# Side-chain requirements for a minibinder against DNA polymerase III subunit chi

The starting design is an 84-residue minibinder that lays a four-stranded sheet against a largely loop-built surface of the chi subunit of DNA polymerase III from Cellvibrionales.

Target sequence: MTKIDFLSSNESDHEARLRLACRVAQKALRSGADVFIACADDTQQAQLSPLLWSFEPESFLPHRALHEDTPAPITLGTAADCGEHHDLLINLCAEVPQYFSRFERLFELVVQVPEVLASTRANWSYYKSRGYPLDFKTI

Starting binder sequence: MPAFEIERVASDTLPLASGEELTASLRLVADKKRGAWLWLKYMVDGKVFVFPPTGEPVTEAEIRAAIEALPELAREAKRLLDAQ

This is the structural model for those sequences.
């Protein structure tokens, strides 16, 4: 059953949320996970990719879009299609991707932006009403 | 058990005319079942440029050749950056 973690930051902008996604992905890679990031749209995906490359000077977060053939430990996609991925999901979409339960682990990322607070609260209620194990951590 | 293995197999650092440093590095990203690919990363004063591989997995001979070629790639990048 998917293990779901909510990570909450006191930062109040969308870029902070993307940086948090990079930190989660980095930690996941150190533990050998296959990471899939569900981006809300093409604009967010285009913003996230440069951050994965430049997140920290010595870091290296190799990634690819779902349709690309070059294998990488991080794949960027959308709420519509996760391909063959089933290990670790980072959700940046407002809604829960319908494929979420295929994953062993899911991260919801919370920042102090009204629309993100609203959507992640709705997602918490969704998971809770379906009996998923939830964890919440303020960082 | 999966996981990609990631290794920095070569690195070269050159001073730019600006006084900044250019670092070029080769990163090997390997998957047990599918093989390995080389990624080229440049870094200049915190700005990062990455060139992902294309095509098929690299052989050991291609890895060695890429390692041997890295200093010239770094010098070429320096020439272009210094010309700005």
């Amino acid at each position: 059953m998917t293990k779901i973690d909510f990570l909450s930051s006191n930062e109040s902008d969308h870029e902070a949320r993307l940086r948090l996604a990079c930190r989660v992905a980095q930690k996941a890679l150190r533990s050998g996970a296959d990471v899939f990031i569900a981006c809300a749209d093409d604009t967010q995906q285009a913003q996230l990719s440069p951050l994965l490359w430049s997140f920290e000077p010595e870091s290296f977060l190799p990634h690819r879009a779902l349709h690309e053939d070059t294998p990488a430990p991080i794949t960027l996609g959308t709420a519509a299609d996760c391909g063959e991925h089933h290990d670790l999901l980072i959700n940046l979409c407002a809604e829960v991707p319908q494929y979420f339960s295929r994953f062993e682990r899911l991260f919801e990322l919370v920042v102090q932006v009204p629309e993100v607070l609203a959507s992640t609260r709705a997602n918490w209620s969704y998971y809770k009403s379906r009996g998923y194990p939830l964890d919440f951590k303020t960082i | 058990m999966p996981a990609f293995e990631i290794e920095r197999v070569a690195s070269d650092t050159l001073p730019l005319a600006s006084g900044e440093e250019l670092t070029a590095s080769l990163r090997l990203v390997a998957d047990k079942k599918r093989g390995a690919w080389l990624w080229l990363k440049y870094m200049v004063d915190g700005k990062v440029f990455v060139f992902p591989p294309t095509g098929e997995p690299v052989t050991e001979a291609e890895i060695r050749a890429a390692i041997e070629a890295l200093p010239e790639l770094a010098r070429e990048a320096k020439r272009l950056l210094d010309a700005q």

The binder's Ile6, Arg27, Val29 and Trp39 gather around the target's Phe60 and Pro62, while its Phe4, Trp37 and Pro53 meet the target loop from Thr70 to Pro73. The binder's Trp39, Val48 and Val50 cover target Trp53. Among the polar contacts, binder Arg8 forms a salt bridge with target Glu58, and binder Lys41 hydrogen-bonds to the backbone of target Ser59.

All structures and outcomes here are computed predictions, not laboratory measurements. Each mutant is built on and compared with the reference, the best design up to that point. Mutations always lie in the binder, and target residues are identified as such.

## 1. Phe4Met + Pro53Tyr

Phe4, on the first strand, rests against target Pro71, Ala72 and Pro73, and the loop residue Pro53 touches target Thr70 and hydrogen-bonds to it through the backbone. With these mutations in place, the binder appears to underperform the reference in predicted binding. No reliable pose emerges, perhaps because both changes disturb the hold on the same target loop.

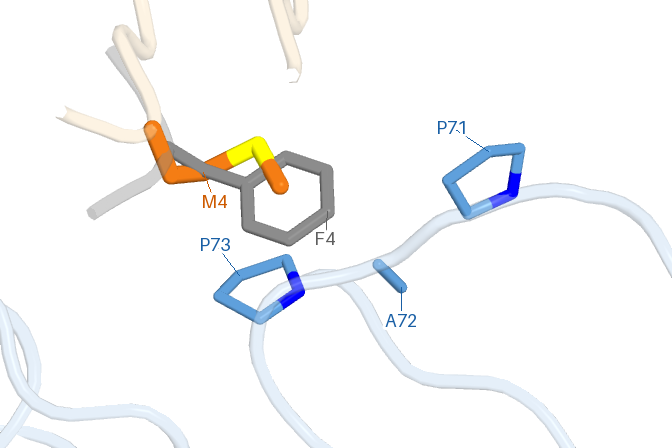
Phe4Met, laid onto the reference pose, near target Pro71, Ala72 and Pro73, with the old side chain gray, the new one orange and target residues blue. These views use one predicted model apiece and draw its polar contacts as dashes; the description keeps to bonds found in a majority of the models.

## 2. Arg27Tyr + Asp31Thr

On the second strand, Arg27 lies against target Phe60, and Asp31 has no stable partner. The prediction, in short, is much better binding, and this mutant becomes the reference. Tyr27 keeps the Phe60 contact and Thr31 grazes target Pro71; binder Val48 gains target Pro57, while Arg8 loses its salt bridge. An aromatic ring plausibly suits the nonpolar Phe60 better than a flexible, charged chain, although neither mutation is tested alone.

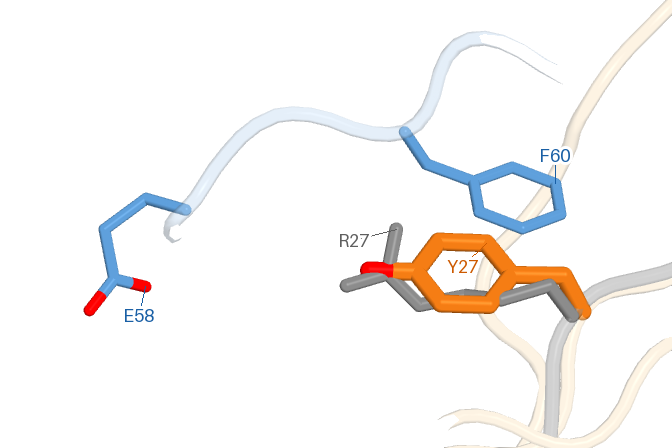
Arg27Tyr beside target Glu58 and Phe60.

## 3. Phe4Leu + Pro71Glu

Phe4 covers target Pro71 to Pro73, whereas the binder's own Pro71 lies in its helix, away from the interface. The mutant is predicted to bind far more loosely than the reference. The pose shifts, Leu4 meets target Leu29 and Pro73, and Glu71 finds no partner. Leucine may be a poor substitute for a flat ring against prolines.

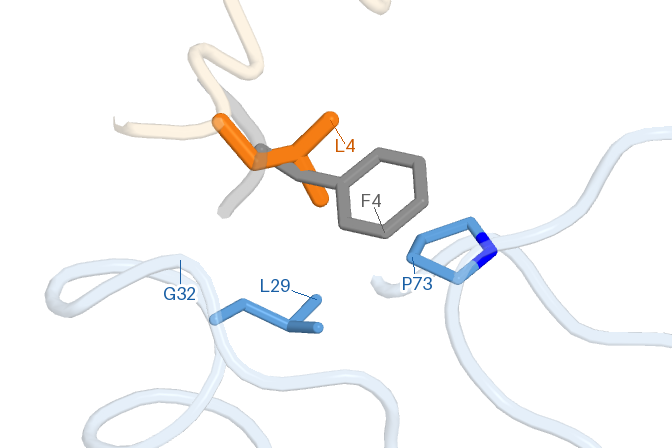
Phe4Leu near target Leu29, Gly32 and Pro73, with the old binder laid onto the new pose.

## 4. Phe4Leu + Ile6Val + Tyr42Phe

Alongside Phe4, Ile6 contacts target Phe60 and Pro62; Tyr42, on the third strand, has no steady contact. Taken together, the mutations appear to disfavor predicted binding strongly. Val6 keeps its partners and Phe42 stays uninvolved. In a shifted pose, Leu4 gains a backbone hydrogen bond with target Leu29 but leaves target Pro71 and Ala72, apparently a poor exchange.

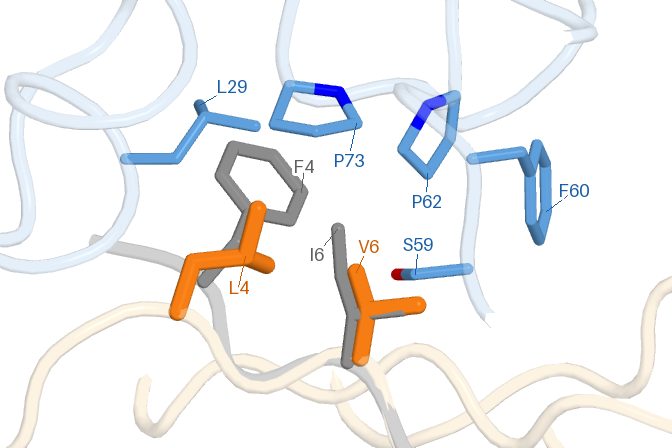
Phe4Leu and Ile6Val near target Leu29, Phe60, Pro62 and Pro73, with the old binder laid onto the new pose.

## 5. Phe4Leu + Ser25Arg

The change at Phe4, over target Pro71 to Pro73, is now paired with one at Ser25, a second-strand residue with no lasting contact. In terms of predicted binding, the pair makes the binder far inferior to the reference. Arg25 forms a salt bridge with target Glu58 and a hydrogen bond to the backbone of target Pro57, but Leu4 retains only target Pro73. The new polar contacts seem unable to offset the lost packing.

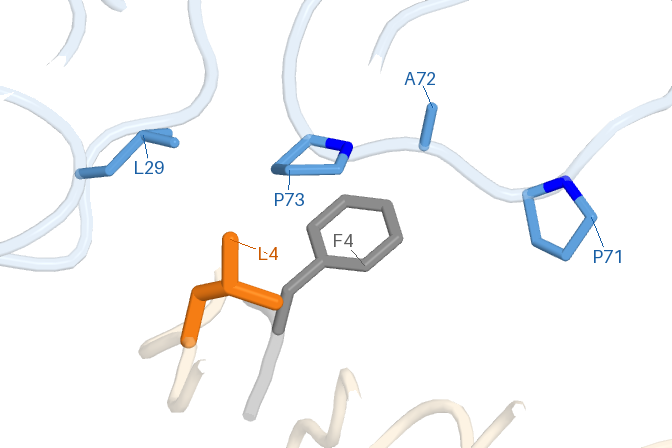
Phe4Leu near target Leu29, Pro71, Ala72 and Pro73.

## 6. Phe4Leu + Trp37Ala + Leu73Arg

Phe4 and the third-strand Trp37 share target Pro71, with Trp37 also touching target Thr70; Leu73 lies in the helix, out of contact. With these mutations, the binder is expected to fall far short of the reference. The pose moves, Leu4 settles on target Leu29 and Pro73, and neither Ala37 nor Arg73 engages the target. Removing both aromatic rings probably leaves that target loop poorly covered.

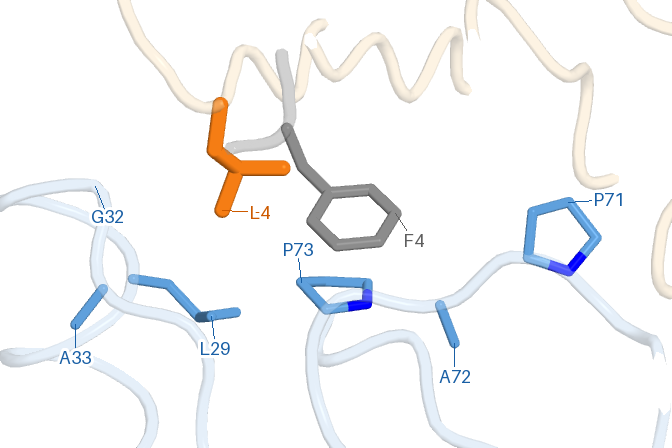
Phe4Leu near target Leu29, Gly32, Ala33 and Pro71 to Pro73.

## 7. Phe4Ile + Thr54Val

Phe4 sits on target Pro71 to Pro73, and the loop residue Thr54 just brushes target Thr70. In brief, much worse binding is predicted. Val54 has no steady contact, and Ile4 behaves much like leucine, touching target Leu29 and Pro73 and bonding to the Leu29 backbone. Hydrophobicity alone seems insufficient at position 4.

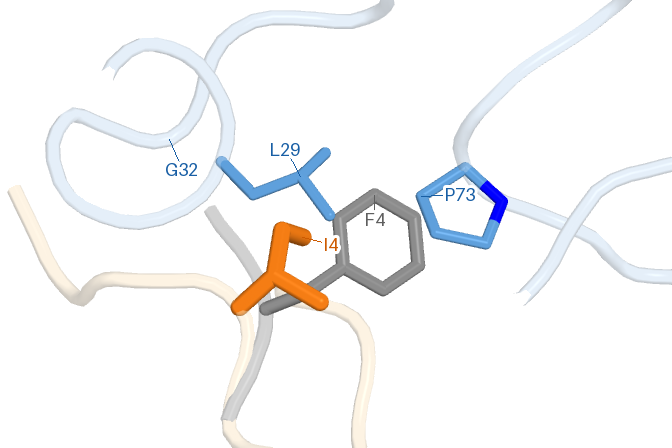
Phe4Ile near target Leu29, Gly32 and Pro73, with the old binder laid onto the new pose.

## 8. Pro2Phe + Lys41Glu

Pro2, near the N-terminus, touches target Gly32, and the third-strand Lys41 donates hydrogen bonds to the backbone of target Pro57 and Ser59. The modelled binding is far looser than that of the reference. In an altered pose, Phe2 hardly reaches Gly32 and Glu41 only skims target Phe60. A carboxylate cannot donate to backbone carbonyls, and nearby target Glu58 may repel it.

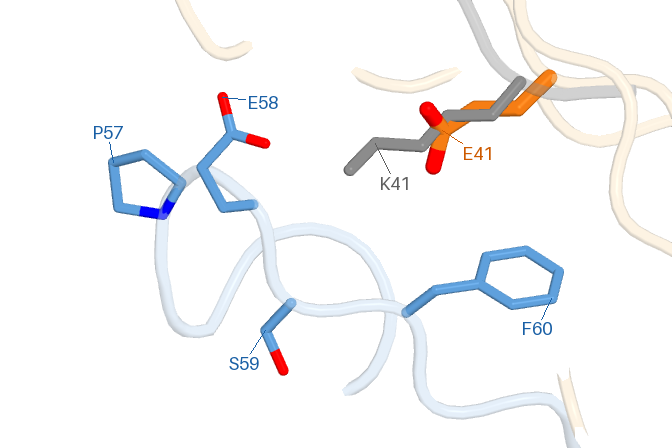
Lys41Glu beside target Pro57, Glu58, Ser59 and Phe60.

## 9. Ala17Arg + Trp37Gln + Leu70Val

Of these residues only Trp37 contacts the target, at Thr70 and Pro71; Ala17 is in a loop and Leu70 in the helix. As a set, the mutations appear to weaken predicted binding greatly. The binder shifts, Gln37 scarcely meets target Pro71, and Arg17 and Val70 remain uninvolved. Like alanine, glutamine lacks the broad face of tryptophan, though effects on the binder's fold cannot be excluded.

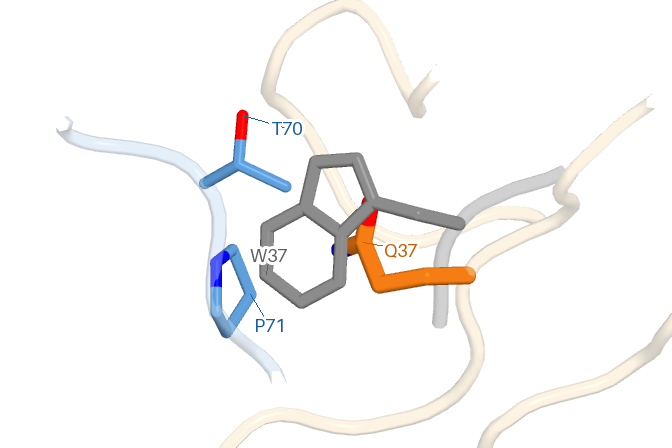
Trp37Gln beside target Thr70 and Pro71.

## 10. Met43Glu + Val48Gln

Met43, on the third strand, and Val48, on the fourth, both touch target Pro57, and Val48 also meets target Trp53. As a partner for the target, the mutant is predicted to be far inferior to the reference. The pose changes, Glu43 disengages, and Gln48 only grazes target Trp53 and Ser54. Polar side chains are probably ill suited to covering these nonpolar rings.

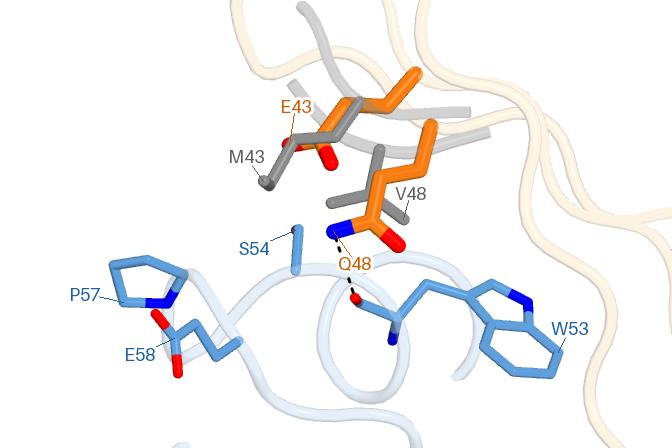
Val48Gln and Met43Glu near target Trp53, Ser54, Pro57 and Glu58.

## 11. Pro2Ala + Tyr27Val

Pro2 rests on target Gly32, and Tyr27 on target Phe60. With both replaced, the binder appears to trail the reference badly in predicted binding. It cannot be placed with confidence. Valine may be too short to reach Phe60 as arginine and tyrosine do, but the change at position 2 could also contribute.

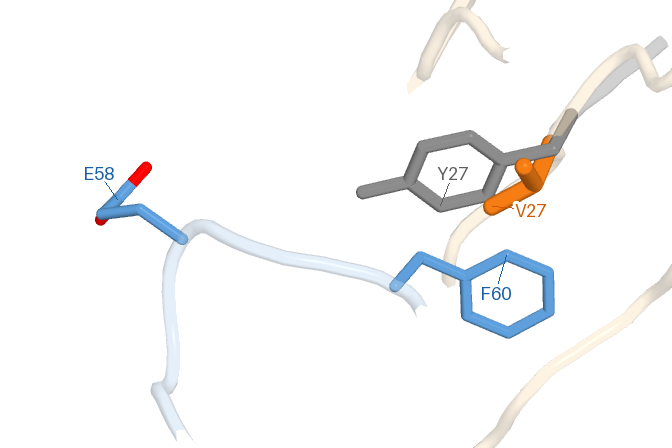
Tyr27Val near target Glu58 and Phe60.

## 12. Ile6Val + Val29Thr + Arg34Asn

Ile6 and the second-strand Val29 share target Pro62, Ile6 also touches target Phe60, and the loop residue Arg34 lies against target Pro71. The computed verdict is much worse binding. Val6 and Thr29 keep Pro62, but Val6 loses Phe60 and Asn34 has no partner. Thinner packing and a hydroxyl beside a nonpolar patch may both be costly.

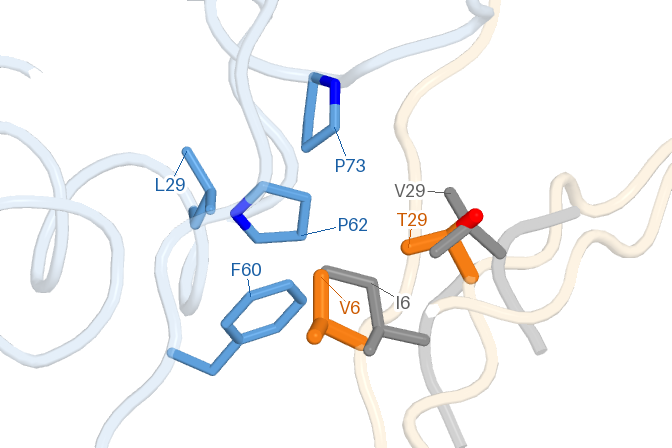
Ile6Val and Val29Thr near target Leu29, Phe60, Pro62 and Pro73.

## 13. Ala3Met + Lys41Arg

Ala3, in the N-terminal loop, shares a backbone hydrogen bond with target Gly32, and Lys41 bonds to the backbone of target Pro57 and Ser59. The mutant is expected to bind far more loosely than the reference. Met3 keeps its bond and adds contacts with target Asp34 and Asp87; Arg41 keeps Pro57 and touches target Phe60 but loses Ser59. Lysine may fit this loop better, though the contacts hardly explain so large a drop.

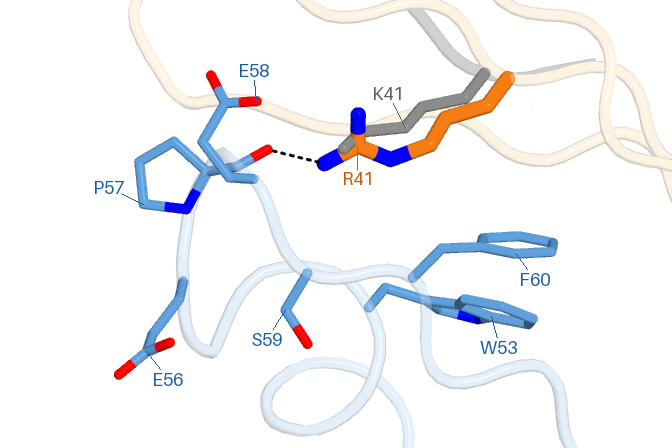
Lys41Arg beside target Trp53 and Glu56 to Phe60.

## 14. Phe4Val + Trp39Gln

Phe4 covers target Pro71 to Pro73, while Trp39, on the third strand, spans target Trp53, Phe60, Pro62 and Ala72. Jointly, the mutations appear highly unfavorable to predicted binding. No dependable pose is found, presumably because the smaller side chains remove much of the central nonpolar surface.

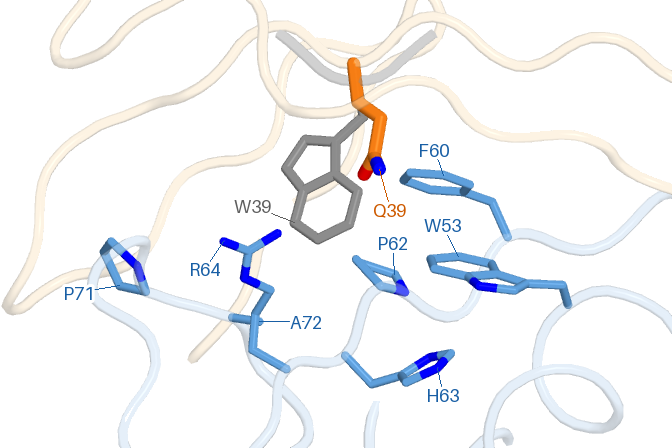
Trp39Gln, laid onto the reference pose, near target Trp53, Phe60, Pro62, Pro71 and Ala72.

## 15. Pro2Leu + Ser25Arg + Val29Tyr

Pro2 touches target Gly32, Ser25 has no steady partner, and Val29 touches target Pro62. In predicted binding, these mutations make the binder superior to the reference, which it replaces. The pose shifts so that Tyr29 takes over target Pro71, Ala72 and Pro73, and Phe4 moves onto target Leu29, Gly32 and Ala33 while keeping Pro73. Leu2 adds target Ser31, and Arg25 again engages target Glu58 and the Pro57 backbone.

The added ring seems to let the binder cover the proline-rich loop and the neighboring patch at once. No single mutation can be credited, and the same Arg25 contacts accompany a predicted loss in mutant 5.

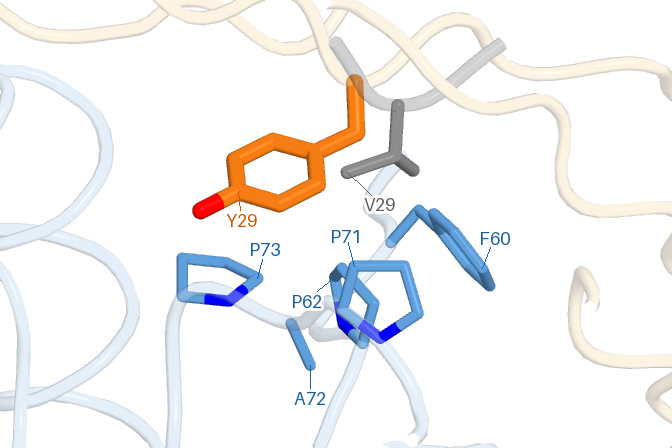
Val29Tyr near target Phe60, Pro62 and Pro71 to Pro73.

## 16. Phe4Met + Tyr29Ile

Phe4 now lies on target Leu29, Gly32, Ala33 and Pro73, and Tyr29 on target Pro71 to Pro73. With both substituted, the binder is predicted to underperform the reference by a wide margin. The pose reverts toward the earlier arrangement, with Met4 on target Pro71 to Pro73, Ile29 on target Pro62 and Leu2 detached. This suggests that the wider coverage depends on one or both rings.

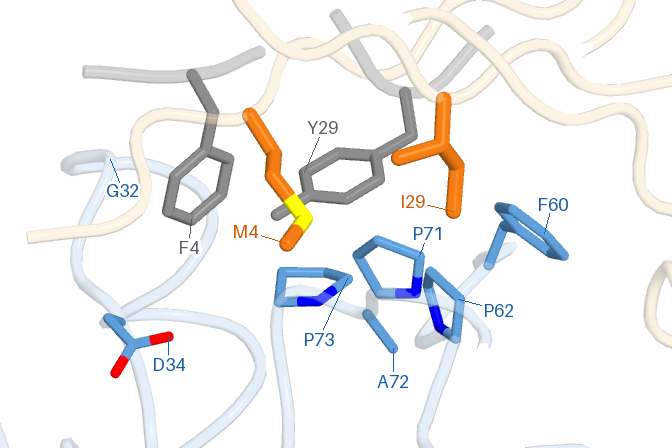
Phe4Met and Tyr29Ile near target Gly32, Phe60, Pro62 and Pro71 to Pro73.

## 17. Leu2Phe + Ile6Asp + Val48Tyr

Leu2 touches target Ser31 and Gly32, Ile6 target Pro62, and Val48 target Trp53 and Ser54. Put briefly, predicted binding is much worse. The binder finds no convincing placement. A charge against Pro62 is a plausible cause, as is crowding by either new ring.

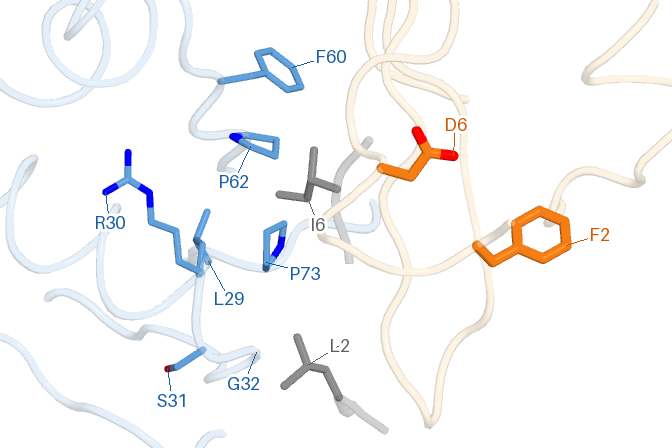
Ile6Asp and Leu2Phe, laid onto the reference pose, near target Leu29 to Gly32, Phe60 and Pro62.

## 18. Trp39Thr + Thr54Met

Trp39 reaches target Trp53, Phe60, Pro62, Thr70 and Ala72, whereas Thr54 only brushes target Pro71. The computed binding is far looser than that of the reference. As with glutamine at position 39, the pose is unresolved, which points to the missing tryptophan as the likelier cause.

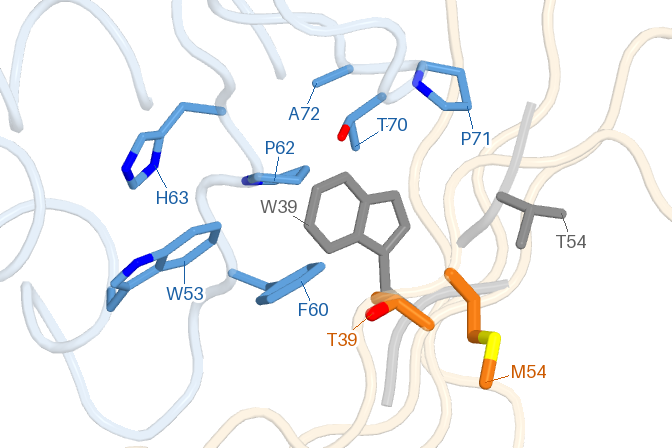
Trp39Thr and Thr54Met, laid onto the reference pose, near target Trp53, Phe60, Pro62 and Thr70 to Ala72.

## 19. Leu2Ser + Pro52Val

Leu2 lies against target Ser31 and Gly32, and the loop residue Pro52 lightly touches target Thr70. In combination, the mutations appear to disfavor predicted binding markedly. Val52 makes firmer contact with Thr70, but Ser2 only skims Gly32, and binder Pro53 leaves target Pro71. Lost packing at the N-terminus or a less rigid binder loop could be responsible.

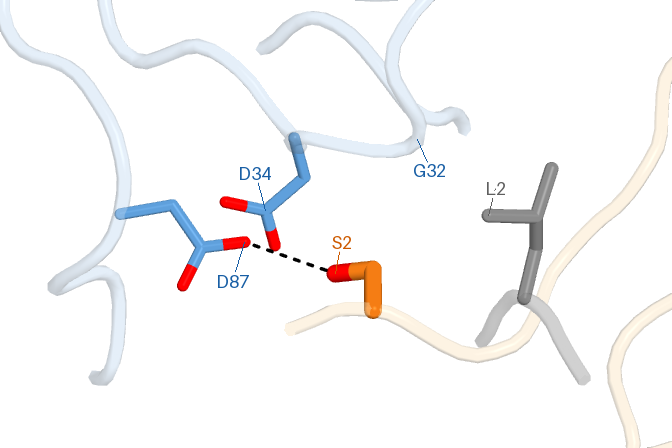
Leu2Ser near target Gly32, Asp34 and Asp87, with the old binder laid onto the new pose.

## The best design and what the target favors

The best design is mutant 15, which carries Pro2Leu + Ser25Arg + Arg27Tyr + Val29Tyr + Asp31Thr. Its interface is modelled with confidence, and it is predicted to bind far better than the starting design.

Final binder sequence: MLAFEIERVASDTLPLASGEELTARLYLYATKKRGAWLWLKYMVDGKVFVFPPTGEPVTEAEIRAAIEALPELAREAKRLLDAQ

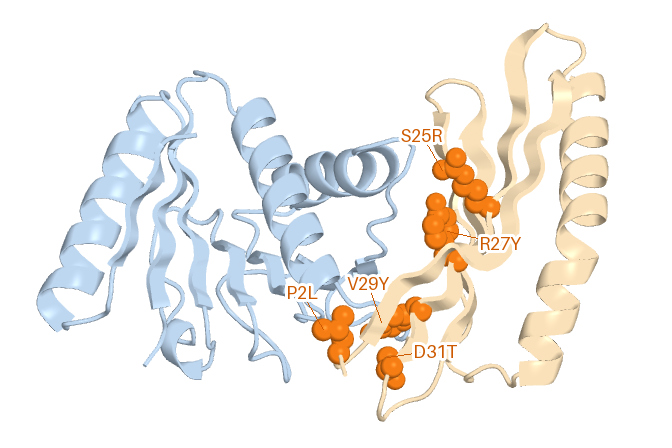
The final complex, with the target pale blue, the binder pale orange and side chains that differ from the start as orange spheres.

Because every mutant combines mutations, preferences at single positions remain inferences. The predictions chiefly favor a sheet rich in aromatic side chains. Binder Trp39 occupies the center, over target Trp53, Phe60 and Pro62; Tyr27 meets target Phe60; Tyr29 and Trp37 cover the loop around target Pro71; and Phe4 extends the interface to target Leu29, Gly32 and Ala33. Aliphatic residues complete the surface, with Leu2 at target Ser31 and Gly32, Ile6 at target Pro62, and Val48 and Val50 at target Trp53.

At the target's Pro57 to Ser59 loop, the predictions favor positively charged hydrogen-bond donors: binder Lys41 for the backbone, and Arg25 and Arg8 for target Glu58. They argue against shrinking the aromatic residues, even to other hydrophobic ones, against polar groups at binder positions 6 and 48, and against replacing Lys41 with glutamate or even arginine. Added polar contacts are not predicted to compensate for lost aromatic packing.